# Shaping a minibinder against a DUF402 protein

The target, a DUF402 domain-containing protein from Dermacoccaceae: MDSAQPDAQTPIGTPVHLDFRKYDGSEHWQEHYSLLGVDDFGVWLGMEAGTPFARPGMSVVARTNTVRLLPPGARWAACFNAPDPGRLLKAHIYVDITTPVQWSHDAEGFHARMVDVDLDVVERFSGELFIDDEDEFADHTVEFGYPADLVEATEAAARDVLAAVRERRPPFDGTGDSWLTRIRP

The starting binder, 70 residues long: SREEKLKRLRELLAELNRLIDENAPISAKQKVHRQFVEIAKEFGITNLQPAYNEKSLSVAEQALYIVEHQ

This is the structural model for those sequences.
Amino acid sequence: MDSAQPDAQTPIGTPVHLDFRKYDGSEHWQEHYSLLGVDDFGVWLGMEAGTPFARPGMSVVARTNTVRLLPPGARWAACFNAPDPGRLLKAHIYVDITTPVQWSHDAEGFHARMVDVDLDVVERFSGELFIDDEDEFADHTVEFGYPADLVEATEAAARDVLAAVRERRPPFDGTGDSWLTRIRP
Amino acid sequence: SREEKLKRLRELLAELNRLIDENAPISAKQKVHRQFVEIAKEFGITNLQPAYNEKSLSVAEQALYIVEHQ
């Protein structure tokens, strides 16, 4: 069996499915990317504007080209969005705080499964930087019964990512944005 | 009527967009978003997250597109 996750030998363009879950195992956003490459930051994925993605009961399309980074063993998955001419997508950098990715590989490509633990770190094109969905995180902590160690790890990851973006630490120093040019027009 | 509700959805979307650009208090954005969610339910769009977040504007715009083309 080939490697469970993409590596430096995996062909560019290989399909990669991001399978976000809620803590109870129920389906959340399902996103479909093409592999752009693998480096020391992790697995880089691309999605063209107009690409559909969905969750139960809701199907939408990407407003702009989007790069996704899945770092090895991290509790976060970052998006770097191209500017939206319609100015409805405000987020330049959008980082989901998650459980570590569990990879699998089959005939259709790679699958990255992770639990979305509600908190997001957002930097808008305006430069405004904040943690989003704190109320949702608080509600789900009670509703889903998040164990204390998950809560602590999630909050720590959010703080660490916020600091990394604020301080322009790679890949938030323009490195992530540089991958946008690799998405085919 | 359907036409009046569609007009209201468009107005709410535009208002939310302005509030975001003006960096308005979250309570103001949440009030507008919740009104949008309630009207969208009348068109069968029942899965919009009721709590406002950063995805709300772009998701709401796409929900309106769906409703306008039913």
């Amino acid at each position: 069996m080939d490697s469970a996750q993409p590596d430096a030998q995996t062909p560019i363009g290989t399909p990669v499915h991001l399978d976000f879950r809620k803590y109870d195992g129920s389906e959340h956003w399902q996103e479909h990317y093409s592999l752009l490459g693998v480096d020391d930051f992790g697995v880089w994925l691309g999605m063209e504007a107009g690409t559909p993605f969905a969750r139960p009961g809701m199907s939408v399309v990407a407003r702009t080209n989007t790069v996704r980074l899945l770092p090895p063993g991290a509790r976060w998955a970052a998006c770097f969005n191209a500017p939206d001419p319609g100015r409805l997508l405000k987020a330049h950098i959008y980082v989901d705080i998650t459980t570590p990715v569990q990879w699998s590989h089959d005939a259709e490509g790679f699958h990255a499964r992770m639990v979305d633990v509600d908190l997001d770190v957002v930097e808008r094109f305006s430069g405004e930087l904040f943690i989003d969905d704190e109320d949702e995180f608080a509600d789900h902590t009670v509703e889903f019964g998040y164990p204390a160690d998950l809560v602590e790890a999630t909050e720590a990851a959010a703080r660490d990512v916020l600091a990394a973006v604020r301080e322009r630490r790679p890949p938030f120093d323009g490195t992530g944005d540089s991958w946008l040019t690799r998405i085919r027009p | 009527s359907r036409e009046e509700k569609l007009k209201r959805l468009r107005e709410l979307l535009a208002e939310l967009n302005r509030l975001i650009d003006e960096n308005a208090p979250i309570s103001a954005k949440q009030k507008v978003h919740r009104q949008f969610v309630e009207i969208a339910k009348e068109f069968g769009i029942t899965n919009l997250q009721p709590a406002y977040n950063e995805k709300s504007l772009s998701v709401a715009e796409q929900a309106l597109y769906i409703v306008e083309h039913q």

The target site spans strands carrying Trp29, Met58, Val60, Tyr94 and Arg124, a loop carrying Leu88 and Lys90, and an acidic stretch from Asp132 to Asp139. Every structure here is predicted, and every outcome is computed from those structures rather than measured. Each step mutates the working design, the best so far, and is compared with it.

## Helix 1 and the start of the loop

Problem: What does p.Asp21Trp do in binder helix 1?

Solution: The calculation disfavors it. Asp21 forms a salt bridge with target Lys90, which bulky, neutral tryptophan cannot replace. The variant cannot be placed reliably on the target, so Asp21 stays.

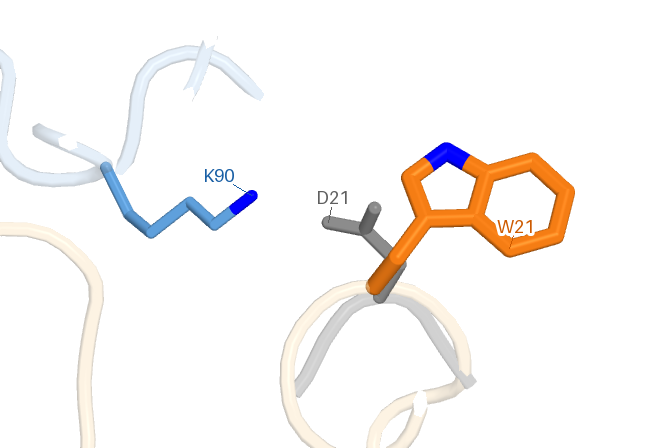
The p.Asp21Trp variant laid onto the earlier pose near target Lys90, with the old side chain gray, the new one orange and target residues blue. Each close-up shows one of several predicted models, with close polar atoms joined by dashes; the discussion ignores those that don't recur across predictions.

Problem: How does p.Asn47Gly fare in the binder's loop?

Solution: The predicted effect is positive, and Gly47 joins the working design. Asn47 hydrogen-bonds to the backbone of target Pro56 and rests against Gly57. Glycine gives up these contacts, keeps a backbone hydrogen bond to target Arg55 and adds a backbone-to-backbone bond with Gly57. Having no side chain may let the chains approach more closely.

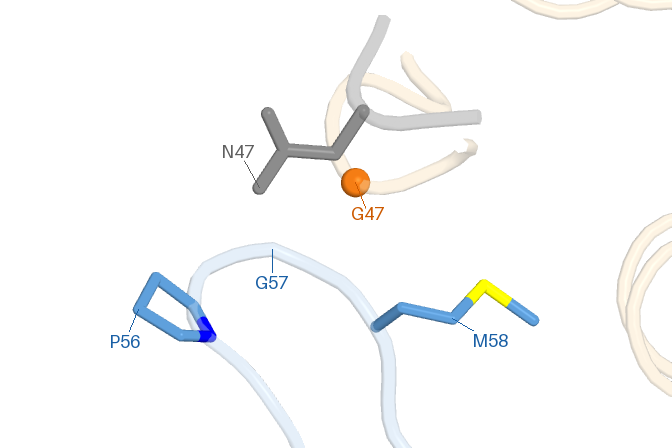
The p.Asn47Gly mutation beside target Pro56, Gly57 and Met58.

Problem: What follows from p.Thr46Gln in the loop with p.Ala63Tyr in helix 3?

Solution: The pair is disfavored and dropped. Gln46 loses threonine's faint contact with target Gly57. Tyr63 lies against target Met58, as alanine does, and hydrogen-bonds to the Ser59 backbone. Binder Asp21 gains a salt bridge with target Arg87, but the Gly47 bond to target Gly57 and the Val59 contact with target Trp29 disappear. Those losses may outweigh the gains.

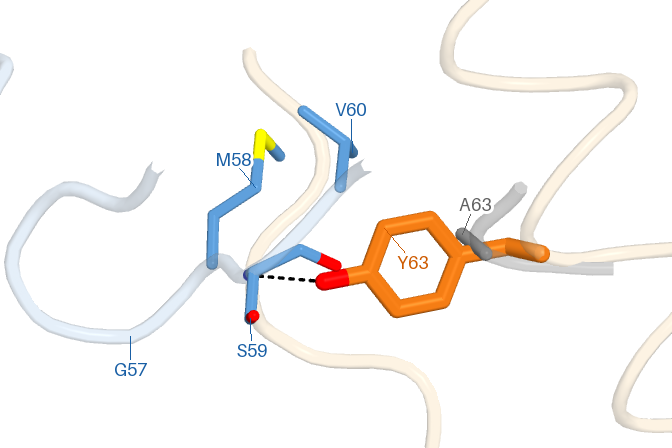
The p.Ala63Tyr mutation with target Gly57, Met58, Ser59 and Val60.

## The loop and helix 3

Problem: How does p.Gln49Asn combine with p.Ser58Pro?

Solution: The calculation favors the pair, and both are carried forward. Before and after, loop position 49 only grazes target Arg55 and Glu136, while position 58 brushes target Arg63 and Leu88. Such light contacts do not explain the gain. Proline may steady the first turns of helix 3, but neither mutation is tested alone.

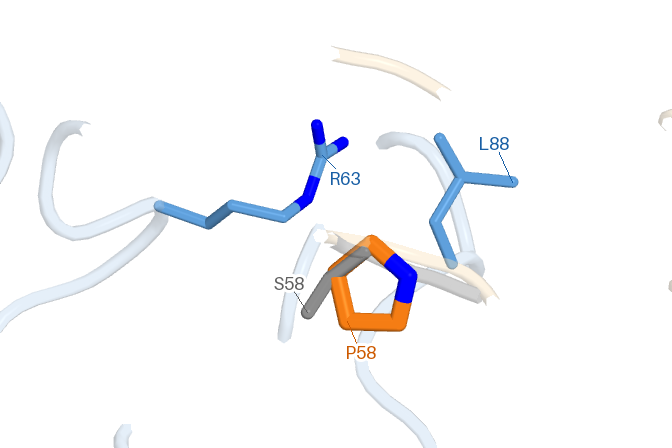
The p.Ser58Pro mutation near target Arg63 and Leu88.

Problem: What happens with p.Asn53Tyr and p.Glu54Tyr in the loop?

Solution: The predicted effect is strongly negative, and both are discarded. Binder Asn53 hydrogen-bonds to target Asp133. Glu54 nestles against target Tyr94 and Val122, forms a salt bridge with Arg124 and bonds through its backbone to Asp132. With the tyrosines, no dependable binding arrangement emerges, perhaps because the rings crowd this spot and remove its charge pairing.

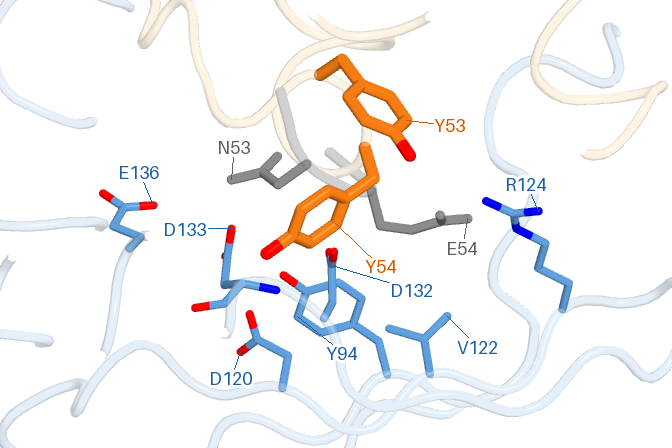
The p.Asn53Tyr and p.Glu54Tyr variant laid onto the earlier pose, near target Tyr94, Val122, Arg124, Asp132 and Asp133.

Problem: What does p.Glu61Gln change in helix 3?

Solution: The computed outcome is about the same, so Glu61 stays. Glutamine keeps the contact with target Leu88 but loses the salt bridge to Arg63, suggesting that this bridge contributes little. Neighboring binder Gln62 trades a hydrogen bond to the backbone of target Val61 for contact with Met58.

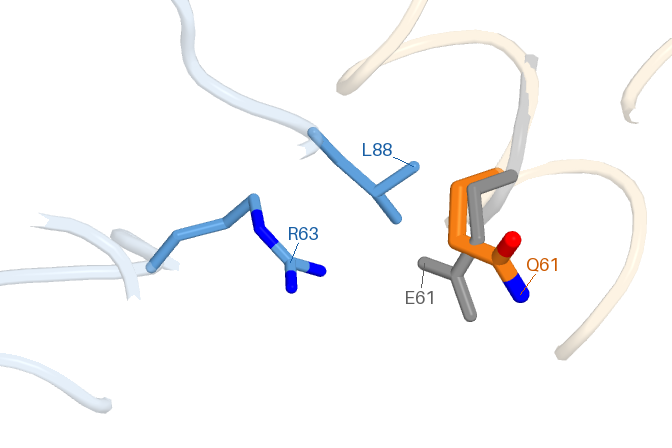
The p.Glu61Gln mutation beside target Arg63 and Leu88.

Problem: How do p.Pro58Tyr and p.Val59Phe fare in the same helix?

Solution: They are disfavored by the calculation and left behind. Where proline hardly reaches the target, Tyr58 contacts its Arg63 and Leu89 and hydrogen-bonds to the Arg63 backbone. Phe59 keeps valine's partners, target Trp29 and Met58, and adds Phe53 and Val60. These richer contacts do not explain the setback, though losing proline's rigidity might contribute.

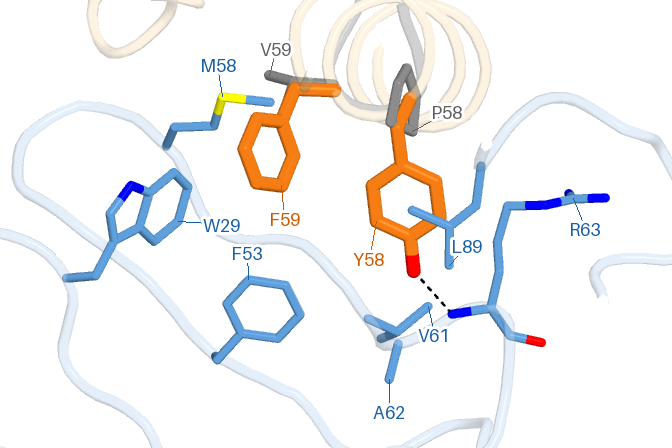
The p.Pro58Tyr and p.Val59Phe mutations among target Trp29, Phe53, Met58, Arg63 and Leu89.

Problem: What comes of p.Asn49Gly together with p.Leu57Val?

Solution: A large negative effect is predicted, and neither is kept. Gly49 loses a slight contact with target Glu136, while Val57 still meets Leu88. Binder Asn23 gains a hydrogen bond to target Arg124, but binder Leu48 comes away from target Met58. A looser loop could be responsible, as could valine's shorter reach and weaker preference for helices.

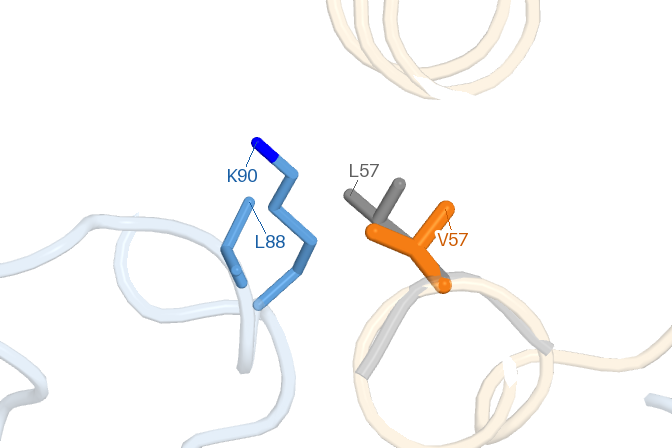
The p.Leu57Val mutation near target Leu88 and Lys90.

## Helix 2 and neighboring contacts

Problem: What is the effect of p.Lys29Gln in helix 2?

Solution: The prediction hardly moves, and Lys29 remains. Lysine sits near target Arg124, another positive charge, whereas glutamine makes no lasting target contact. Binder Glu54 also gains contact with target Ala91. The apparent repulsion seems to cost little, perhaps because lysine is flexible.

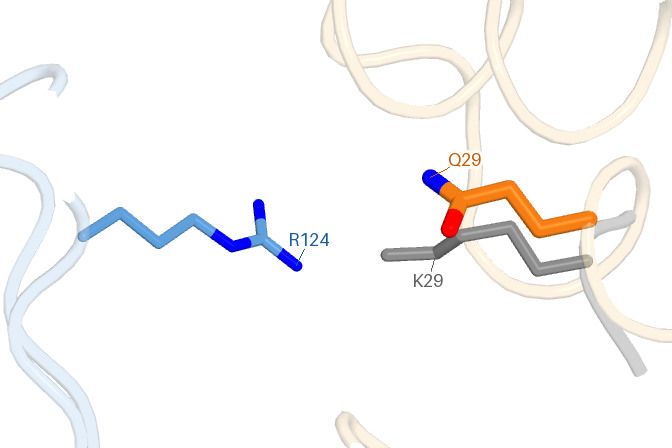
The p.Lys29Gln mutation near target Arg124.

Problem: What about p.Ala51Gly in the loop with p.Val59Ile in helix 3?

Solution: The calculation is essentially indifferent, so the working design stands. Gly51 gives up alanine's marginal contact with target Glu136. Ile59 meets target Trp29 and Met58 just as valine does, suggesting that either branched side chain suits this hydrophobic patch.

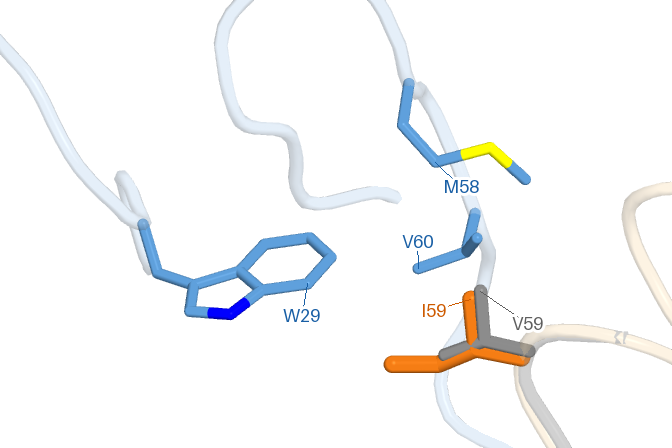
The p.Val59Ile mutation against target Trp29, Met58 and Val60.

## Helix 1 and the length of the loop

Problem: How does p.Asp21Glu fare in helix 1?

Solution: Its predicted effect is negative, and Asp21 stays. Glutamate keeps the charge, yet the salt bridge to target Lys90 disappears and the binder is modelled in a different position, with Glu21 making no consistent contact. Side-chain length appears to matter here as well as charge.

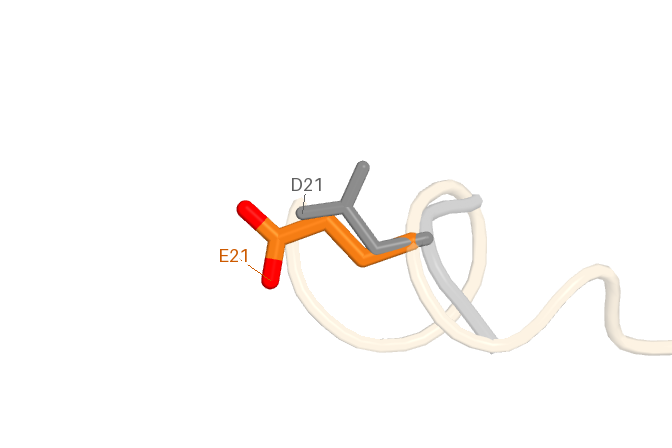
The p.Asp21Glu mutation, with the old binder laid onto the new pose and no target residue close enough to draw.

Problem: What results from p.Ile20Tyr with p.Gly47Leu?

Solution: The calculation strongly disfavors the pair, which is dropped. Ile20 lies along target Lys90, and the Gly47 backbone bonds to target Arg55. The variant's placement is too uncertain to assign new contacts. Leucine may crowd the close backbone approach, but tyrosine could equally be responsible.

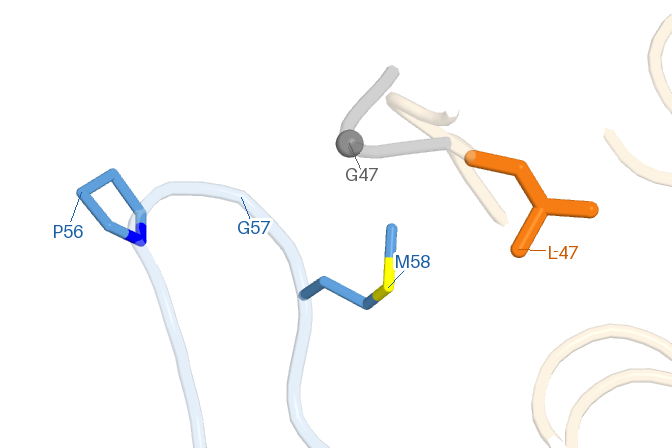
The p.Gly47Leu mutation beside target Pro56, Gly57 and Met58.

Problem: What does p.Asn17Ser do in helix 1?

Solution: The predicted effect is large and negative, so Asn17 is retained. Serine, like asparagine, hydrogen-bonds to target Lys90, but binder Val59 loses contact with target Trp29. The shorter side chain might shift the binder, though the contacts do not fully account for so large a drop.

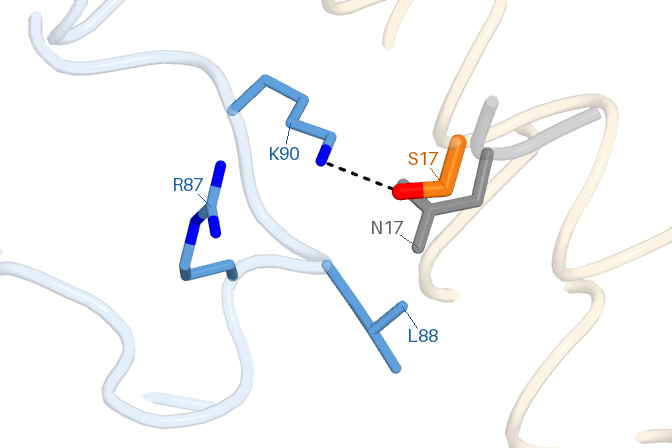
The p.Asn17Ser mutation near target Arg87, Leu88 and Lys90.

Problem: How does p.Asp21Trp behave alongside p.Glu54Leu?

Solution: This combination is disfavored and set aside. The salt bridges to target Lys90 and Arg124 both vanish, the binder sits differently, and neither new residue holds a target contact. Since p.Asp21Trp is disfavored alone, the cost of leucine cannot be separated out.

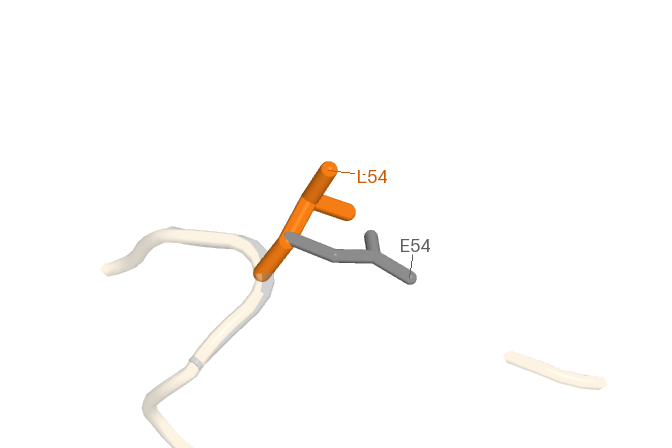
The p.Glu54Leu mutation, with the old binder laid onto the new pose and no target residue within drawing range.

Problem: What happens when p.Ala51Tyr accompanies p.Glu61Val?

Solution: The calculation favors them, and both enter the working design. Alanine only skims target Glu136, whereas Tyr51 spreads across Asp135, Glu136 and Asp139 and hydrogen-bonds to Asp139. Its ring and hydroxyl suit this acidic helix without adding negative charge. Val61 keeps the contact with target Leu88 and loses the Arg63 salt bridge, with binder Gln62 shifting as it does for p.Glu61Gln. That earlier neutral result makes tyrosine the likelier contributor, although valine may also help.

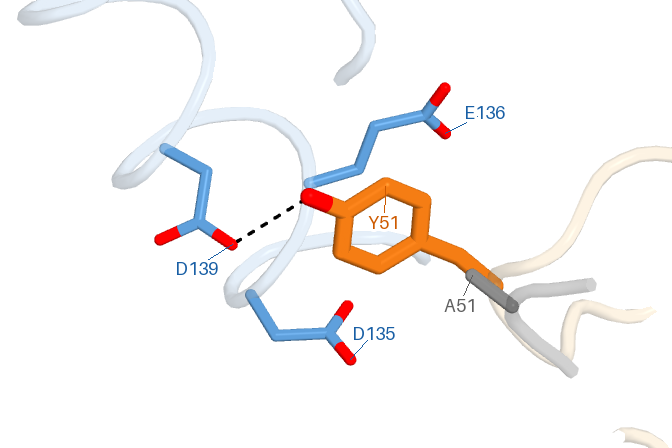
The p.Ala51Tyr mutation against target Asp135, Glu136 and Asp139.

## The whole interface

The best design carries p.Asn47Gly, p.Gln49Asn, p.Ala51Tyr, p.Ser58Pro and p.Glu61Val. It is strongly favored over the start, and its interface is predicted with confidence.

Its sequence: SREEKLKRLRELLAELNRLIDENAPISAKQKVHRQFVEIAKEFGITGLNPYYNEKSLPVAVQALYIVEHQ

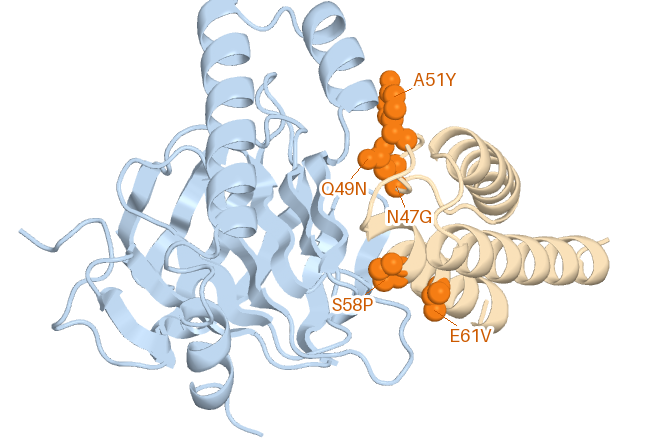
The final complex, with the target pale blue, the binder pale orange and side chains that differ from the start as orange spheres.

Around target Lys90, the predictions favor Asn17, Ile20 and Asp21 on the binder: an amide, a hydrophobic side chain and a short acid. Even conservative replacements at 17 and 21 are disfavored.

In the binder's loop, they favor Gly47 for backbone pairing with target Arg55 and Gly57. The best model also has Asn49 bonding to target Glu136, Tyr51 covering the acidic helix, Asn53 bonding to Asp133 and Glu54 pairing with Arg124.

Hydrophobic contacts complete the predicted interface, with binder Leu48 against target Met58, Val59 against Trp29, Met58 and Val60, and Leu57 and Val61 against Leu88. Pro58 belongs to a favored pair, while the charges at binder positions 29 and 61 appear dispensable.

The predictions argue against tryptophan at binder position 21, paired aromatic rings at 53 and 54 or at 58 and 59, and combinations that pull the binder's loop away from target Gly57 and Met58.